# Substitutions in an antibody Fv against a cyanobacterial 2Fe-2S protein

The binder covered a surface where short helices, rich in acidic residues, met loops offering small side chains and exposed backbone. This surface belonged to a 2Fe-2S iron-sulfur cluster-binding protein from Cyanophyceae. All structures and binding effects were computed, not measured, and may be mistaken.

Target: MSVNIKFVLPSGETFLLSGEEGESLLQLKQSYPSELNDLECACEGSLACSTCHVIVDKIHYPMTGEISDEENDMLDLAPKVTATSRLGCQVKLTKQLEGAIFTIPSNNRNTSLSSR

Starting Fv: VH: EVKLVESGGGLVQPGGSLRLSCATSGFILFRRKFAWVRQPPGKALEWLAFISNRGGPDTTDYSASVKGRFTISRDNSQSILYLQMNTLRAEDSATYYCARVSYSSRAAKYWGQGTLVTVSA VL: QVLMTQTPLSLPVSLGDQASISCRSSQSLLDSKGKNFVEWYLQKPGQSPKLLIYKNDKKASGVPDRFSGSGSGTDFTLKISRVEAEDLGVYYCFQSLYGPSTFGGGTKLEIK

Backbone model:
């Protein structure tokens, strides 16, 4: 079953993308490498980095599943963490996430373009 | 690295009020869950109050012994957790601990050193 | 509110003995995923509690292998295979499934 979600890039550009239930946002990046280039995922889901950091909209955040203490420990080291931050490699698509919005924070590439 | 430090304990008369503070460092406070636990001298630990959120407003719960009299809260910008204690009674005399609890359960790995509250005429 | 009943209240031992502490809950602490939400803490005199065991059978970091937790549902046991002097103090069981969470009454582990 496909799930439609939206990504907001550091540039402000947006993409509506389709993934399959059970895929992580890391796996989704592999299907859309050009669109999700800013979602680095350097440690490939090993919880050894924070480069798959996404900010989830407040409506869908509770539906993204359980957060481990290990994920929270890694997010403590991440830039621009919010109350609805997740590591994308830990978030799997479900039908409850239909229409969810994931914002990719600036990671040294879209640095302080403070027009926001 | 993770540090919690309680303050604000002391001597107070029955019926009085007191606010305890828990200064935190080494982690992002607004993503974590916390509790207050007390221990009267020579007696067992008692869980009092819990605070968490899931990306929205804070949620709280309380033991029956303090519900309606005590309020847990936090100031995320200052990294401080609070316990407001009103209508204090002699049986509220105890050492009060703040603790950071696990995200997936209420298990507490990190504890402060405690602050003593004595309620006496 | 879930009642946690700990036995014994006092457990005198000799160093090197095995110690066993029992905890019974008034409600099942087994969740839908098969995990038991029971913790064990040690409190030494003048110190804050220290987490030893979480989710029944998982050791917290830095906890020696001589500590183990077992049980399921409503009946839980903490075992210390060879008691050392640093293990003396008061042990508390704790349920972490239902709010408000609750402690047991404590078991004092002490030298005969």

Binder residues carry H: (heavy chain) or L: (light chain), and unprefixed residues belong to the target. Numbering is sequential along each chain. Each mutant was made from, and compared with, the best design so far, called the template.

At the start, H:Ile28 lay against Asp76 and Val81, and H:Phe30 against Thr82 and Ala83. H:Arg31 hydrogen-bonded to Asn72 and the backbone of Thr82 and Ser85, while H:Arg32 formed salt bridges with Asp73 and Asp76. H:Ser102 and H:Tyr103 met Asp69.

## 1. Positions H:28 and H:103

After H:p.Ile28Leu and H:p.Tyr103Ser, predicted affinity was higher, and this mutant became the template. Leucine kept the contacts of isoleucine. H:Tyr103 had rested on Ile67 and bonded to Asp69 through its own backbone. Serine kept that bond and added hydrogen bonds to the Asp69 side chain and the backbone of Ile67 and Asp69. A short hydroxyl side chain plausibly suited this polar spot, although neither substitution was tested alone.

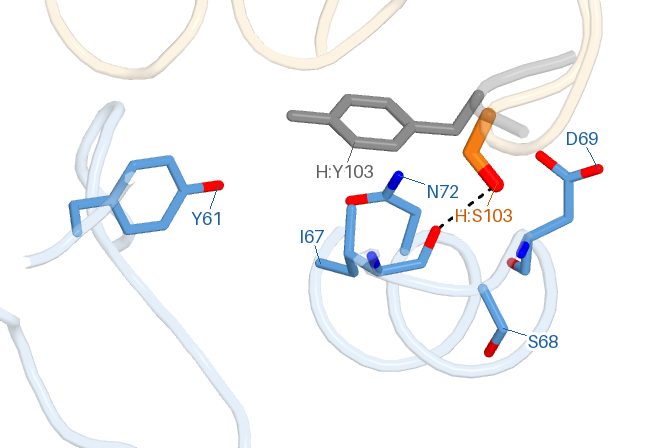
H:p.Tyr103Ser near Ile67, Asp69 and Asn72, with the old side chain gray, the new one orange and target residues blue. Each close-up shows one of several predicted models, with close polar atoms joined by dashes; the text goes by what most predictions agree on, which may be fewer bonds.

## 2. Positions H:52 and H:54 to H:56

With H:p.Ser52Lys, H:p.Arg54Glu, H:p.Gly55Ala and H:p.Gly56Tyr, the modelled interface was better than the template's, and all were carried forward. In CDR-H2, position H:54 exchanged Pro62 for Ala83, and H:Ala55 settled against Tyr61 and Ala83, which glycine had only grazed. H:Tyr56 brushed Tyr61, while H:52 stayed out of contact.

In CDR-H3, H:Arg100 gained a salt bridge with Asp73 and H:Ser104 met Glu66. H:Ser103 traded its bonds to the target backbone for one to Asn72. Closer packing and added charge pairing may both have helped.

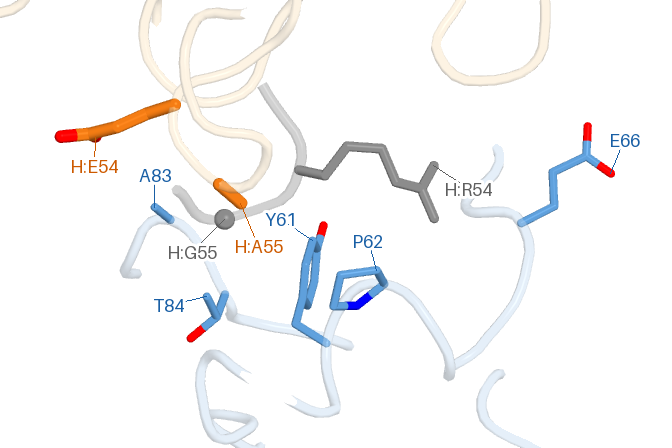
H:p.Gly55Ala and H:p.Arg54Glu near Tyr61, Pro62 and Ala83.

## 3. Positions H:53 and H:56

Carrying H:p.Asn53Tyr and H:p.Tyr56Met, the binder was predicted to bind less readily, and the template was kept. Both positions lost their light touch on Tyr61. H:Glu54 also left Ala83, H:Ala55 left Tyr61 and H:Ser104 left Glu66, suggesting that the pair disturbed the seating of CDR-H2 and its surroundings.

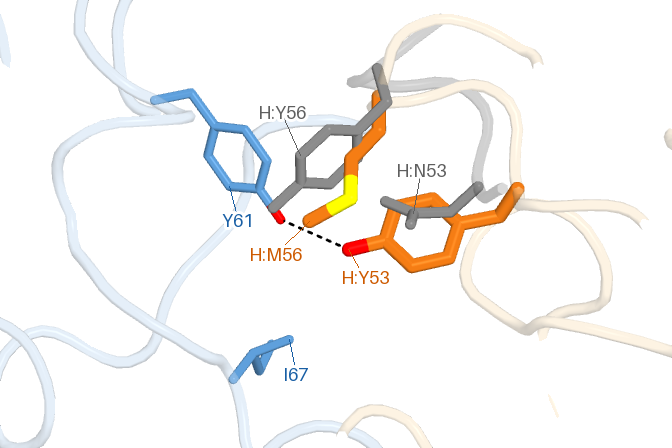
H:p.Asn53Tyr and H:p.Tyr56Met with Tyr61 and Ile67.

## 4. Positions H:104 and L:29

The H:p.Ser104Thr, L:p.Leu29Val mutant was predicted to bind about as strongly as the template and was not adopted. Threonine still lay against Glu66 but lacked serine's hydrogen bond to it, so that bond apparently mattered little. Neither residue at L:29 made steady contact with the target.

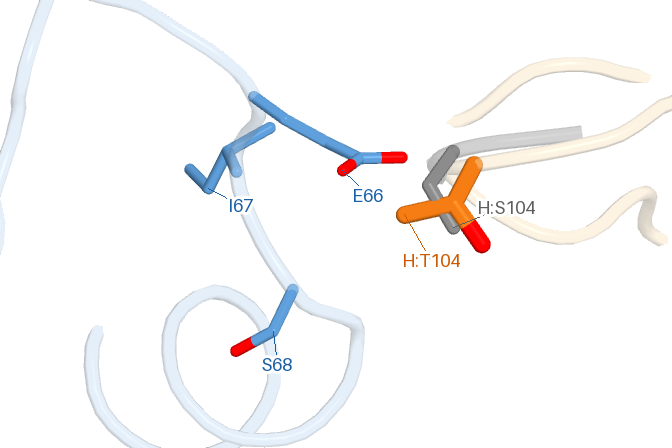
H:p.Ser104Thr beside Glu66, Ile67 and Ser68.

## 5. Positions H:57 and L:60

After H:p.Pro57Gly and L:p.Ala60Phe, computed affinity rose, and the mutant became the template. Neither position made steady target contact before or after, but H:Lys109 gained a salt bridge with Asp69. Replacing rigid proline with flexible glycine may have let CDR-H2 settle, although the contacts did not show how either substitution acted.

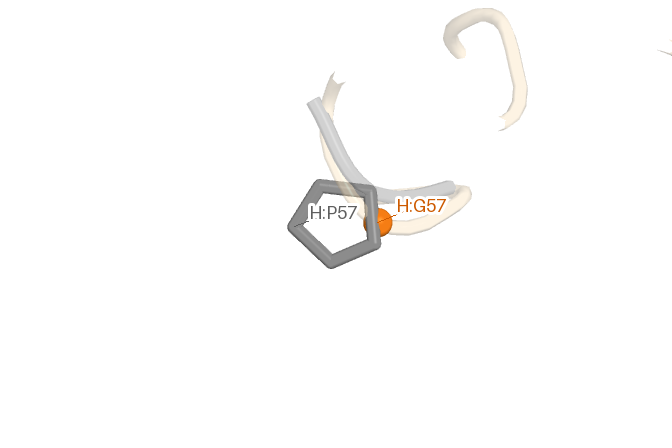
H:p.Pro57Gly, with no target residue close enough to be drawn.

## 6. Positions H:31, H:32, H:56 and H:104

The interface with H:p.Arg31Tyr, H:p.Arg32Lys, H:p.Tyr56Ala and H:p.Ser104Val was predicted to be far worse than the template's, and the mutant was dropped. The pose shifted. H:Arg31 had bonded to the backbone of Thr82, Ala83 and Ser85; of these, tyrosine kept only Ser85, while lying against Ile67, Asn72 and Leu75.

H:Lys32 still paired with Asp73 and Asp76 but lost Asp69, which arginine had also reached. H:Ala56 gave up the packing that tyrosine by then made on Tyr61 and Pro62, whereas H:Val104 stayed on Glu66. Arginine's broad guanidinium group can bridge several oxygen atoms, which may explain part of the decline.

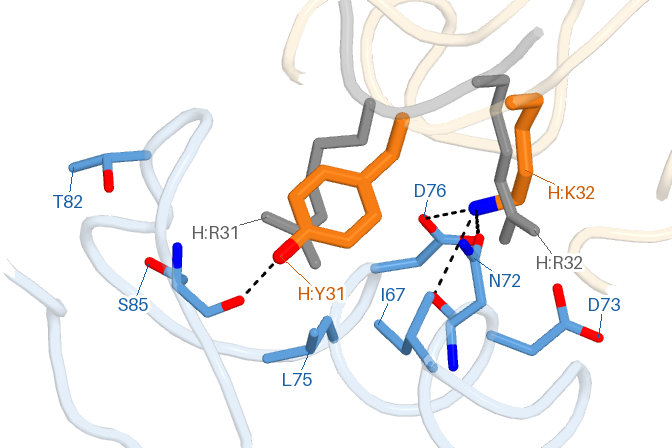
H:p.Arg31Tyr and H:p.Arg32Lys among Asn72, Asp73, Asp76, Thr82 and Ser85.

## 7. Positions H:31 and H:103

Given H:p.Arg31Val and H:p.Ser103Phe, the binder was expected to bind far less readily and was set aside. No reliable pose emerged. Valine could not reproduce arginine's side-chain bonds to the Thr82 loop, nor phenylalanine serine's to Asp69 and Asn72. Ring size alone seemed an unlikely cause, since the starting design had accommodated tyrosine at H:103.

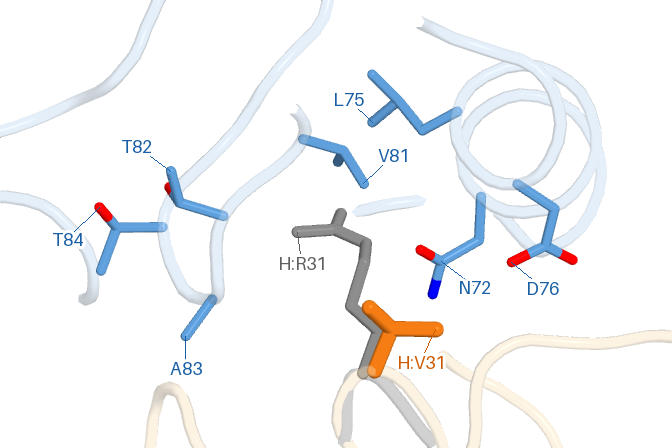
H:p.Arg31Val laid onto the template's pose, near Asn72, Val81, Thr82 and Ala83.

## 8. Positions H:30, H:31, H:54 and H:56

The H:p.Phe30Gly, H:p.Arg31Glu, H:p.Glu54Gly, H:p.Tyr56His mutant was predicted to bind far more weakly, leaving the template in place. It took a different pose. The glycines lost the packing of H:Phe30 on Thr82 and Ala83 and of H:Glu54 on Ala83. H:Glu31 bonded to Tyr61 instead of the Thr82 loop, and H:His56 moved to Asp69. A carboxylate cannot donate hydrogen bonds to backbone carbonyls, so the charge reversal and lost packing probably unseated the binder together.

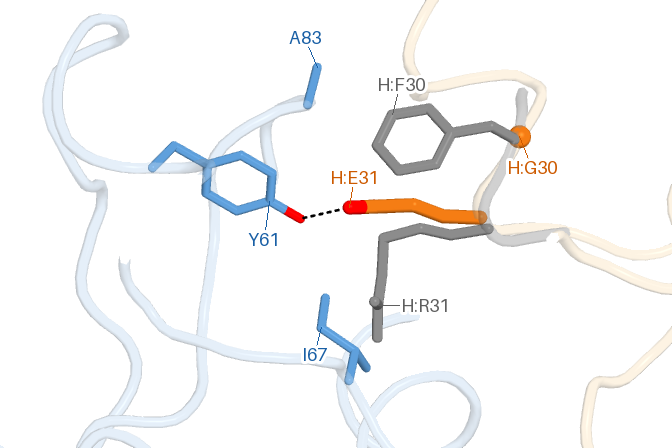
H:p.Arg31Glu and H:p.Phe30Gly near Tyr61, Ile67 and Ala83, with the old binder laid onto the new pose.

## 9. Positions L:59 and L:99

After L:p.Lys59Arg and L:p.Gly99Leu, predicted affinity was about the same, and neither was retained. These CDR-L2 and CDR-L3 positions had no steady target contact before or after, consistent with an interface carried by the heavy chain.

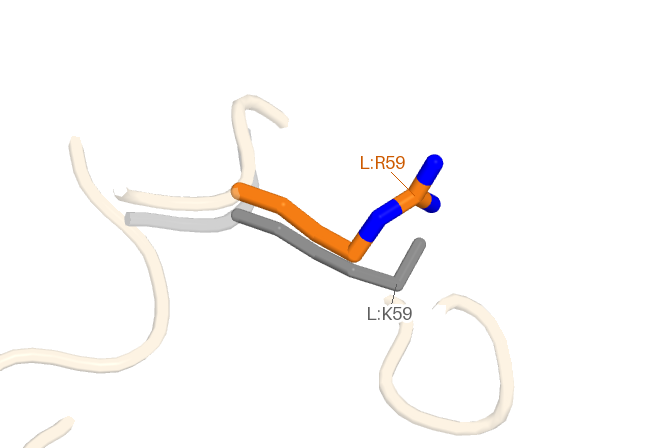
L:p.Lys59Arg, with no target residue within drawing range.

## 10. Positions H:27 and H:32

With H:p.Phe27His and H:p.Arg32Asn, the modelled interface was worse than that of the template, which was kept. Both residues at H:27 merely grazed Asp76. H:Asn32 hydrogen-bonded to Asn72 and Asp76 but, being short and neutral, gave up the salt bridges with Asp69, Asp73 and Asp76.

H:Arg31 picked up a salt bridge with Asp76 while losing its bond to the Ala83 backbone. H:Leu28 lost its backbone bond to Asp76 and its packing on Val81. The rearranged contacts apparently did not make up for the missing charge.

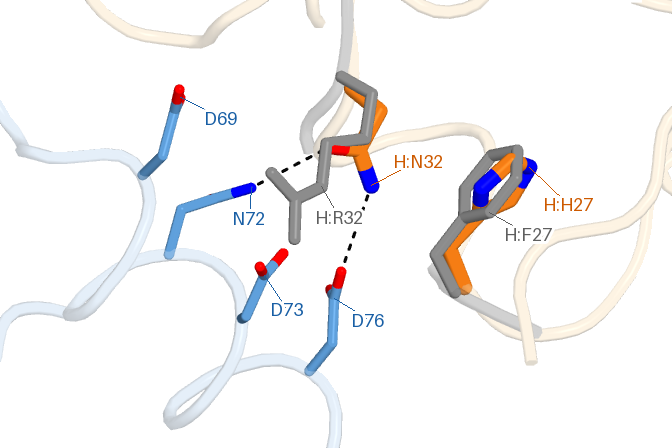
H:p.Arg32Asn and H:p.Phe27His with Asp69, Asn72, Asp73 and Asp76.

## 11. Positions H:26, H:28, H:32 and H:100

Bearing H:p.Gly26Phe, H:p.Leu28Thr, H:p.Arg32Pro and H:p.Arg100Pro, the binder was predicted to engage the target far less readily and was discarded. It could not be placed with confidence. The prolines removed both arginines that had paired with Asp73 and may have distorted their loops. Threonine offered Val81 less nonpolar surface than leucine, and phenylalanine added bulk where glycine had skimmed Asp76. The individual effects could not be separated.

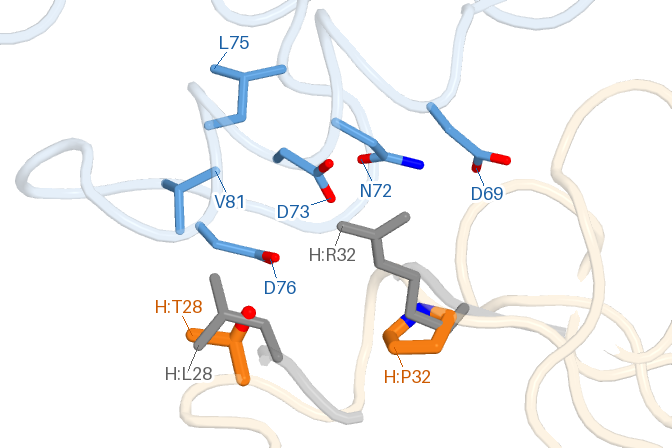
H:p.Arg32Pro and H:p.Leu28Thr laid onto the template's pose, near Asp69, Asp73, Asp76 and Val81.

## 12. Positions H:30, H:31, H:53 and H:104

The H:p.Phe30Asp, H:p.Arg31Gln, H:p.Asn53Pro, H:p.Ser104Thr mutant was expected to bind far less strongly and was not kept. Its pose was uncertain. Aspartate replaced the ring covering Thr82 and Ala83 with a negative charge near an acidic surface, and glutamine lacked arginine's reach and charge. Proline may have constrained CDR-H2 near Tyr61. H:Thr104, tolerated in mutant 4, was the least likely cause.

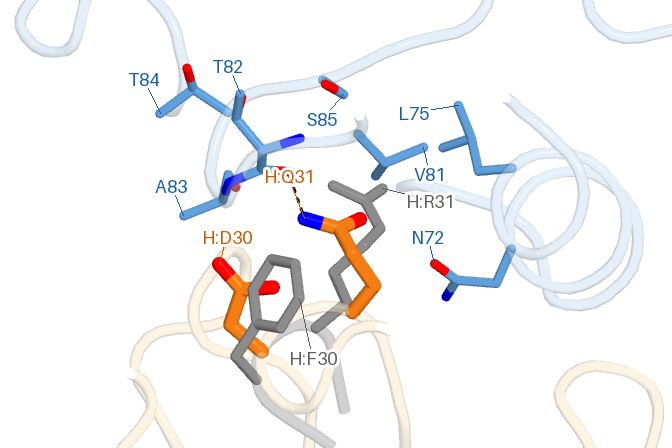
H:p.Arg31Gln and H:p.Phe30Asp near Asn72, Thr82, Ala83 and Ser85.

## 13. Positions H:104 and H:106

After H:p.Ser104Thr and H:p.Arg106Tyr, computed affinity was essentially unchanged, and the template stood. Threonine again preserved the packing on Glu66. Neither residue at H:106 made steady contact, suggesting that positive charge mattered mainly where it reached the target.

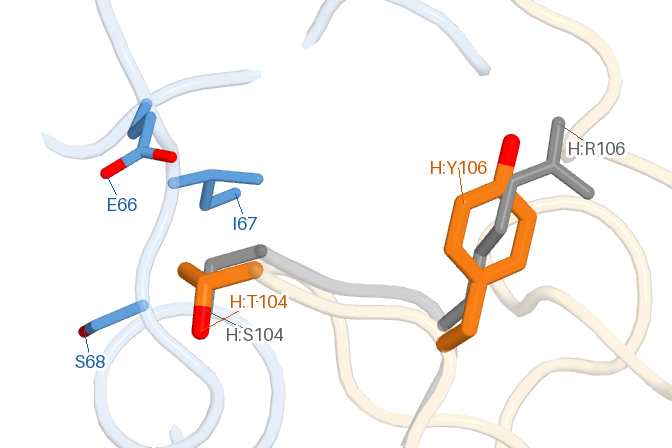
H:p.Ser104Thr and H:p.Arg106Tyr with Glu66, Ile67 and Ser68.

## 14. Positions H:28, H:32, H:102 and H:103

With H:p.Leu28Phe, H:p.Arg32Tyr, H:p.Ser102Tyr and H:p.Ser103Gly, the predicted interface was far poorer than the template's, and the mutant was dropped. No dependable pose was found. The substitutions removed the salt bridges of H:Arg32 and the serine hydroxyls at Asp69 together. The new rings may also have crowded Asp69, Asp76 and Val81.

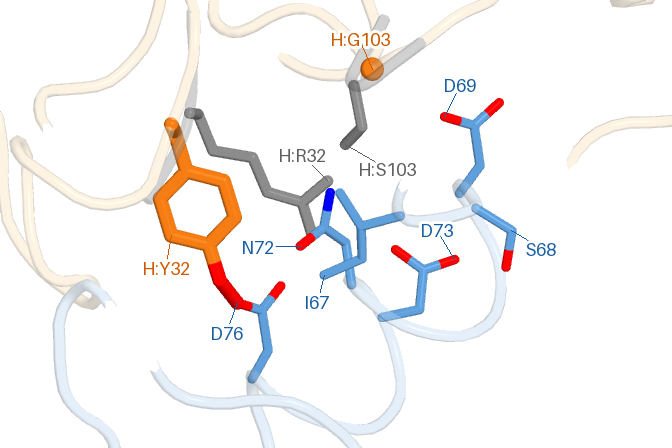
H:p.Arg32Tyr and H:p.Ser103Gly near Asp69, Asn72, Asp73 and Asp76.

## The resulting design and the target's preferences

Mutant 5 was the best overall, with a confidently modelled interface and far better predicted binding than the start. It combined H:p.Ile28Leu, H:p.Ser52Lys, H:p.Arg54Glu, H:p.Gly55Ala, H:p.Gly56Tyr, H:p.Pro57Gly, H:p.Tyr103Ser and L:p.Ala60Phe.

Final Fv: VH: EVKLVESGGGLVQPGGSLRLSCATSGFLLFRRKFAWVRQPPGKALEWLAFIKNEAYGDTTDYSASVKGRFTISRDNSQSILYLQMNTLRAEDSATYYCARVSSSSRAAKYWGQGTLVTVSA VL: QVLMTQTPLSLPVSLGDQASISCRSSQSLLDSKGKNFVEWYLQKPGQSPKLLIYKNDKKFSGVPDRFSGSGSGTDFTLKISRVEAEDLGVYYCFQSLYGPSTFGGGTKLEIK

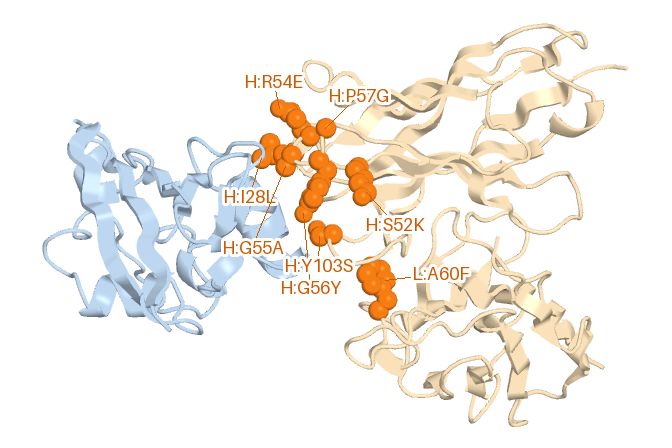
The final complex, with the target pale blue, the binder pale orange and side chains differing from the start as orange spheres.

The predictions favored positive side chains facing Asp69, Asp73 and Asp76, supplied by H:Arg32, H:Arg100 and H:Lys109. They favored a long hydrogen-bond donor, H:Arg31, for Asn72 and the backbone of Thr82, Ala83 and Ser85, and small hydroxyl side chains at H:102 and H:103 for Asp69. Around this polar core, they favored nonpolar packing: H:Leu28 on Val81, H:Phe30 on Thr82 and Ala83, and H:Ala55 and H:Tyr56 on Tyr61.

Threonine at H:104 and changes at H:106, L:29, L:59 and L:99 made little difference. Every mutant that replaced H:Phe30, H:Arg31, H:Arg32 or H:Tyr56 fared worse, although always with other substitutions present. The predictions therefore argued against removing that packing, or neutralizing or reversing the charges that met the target.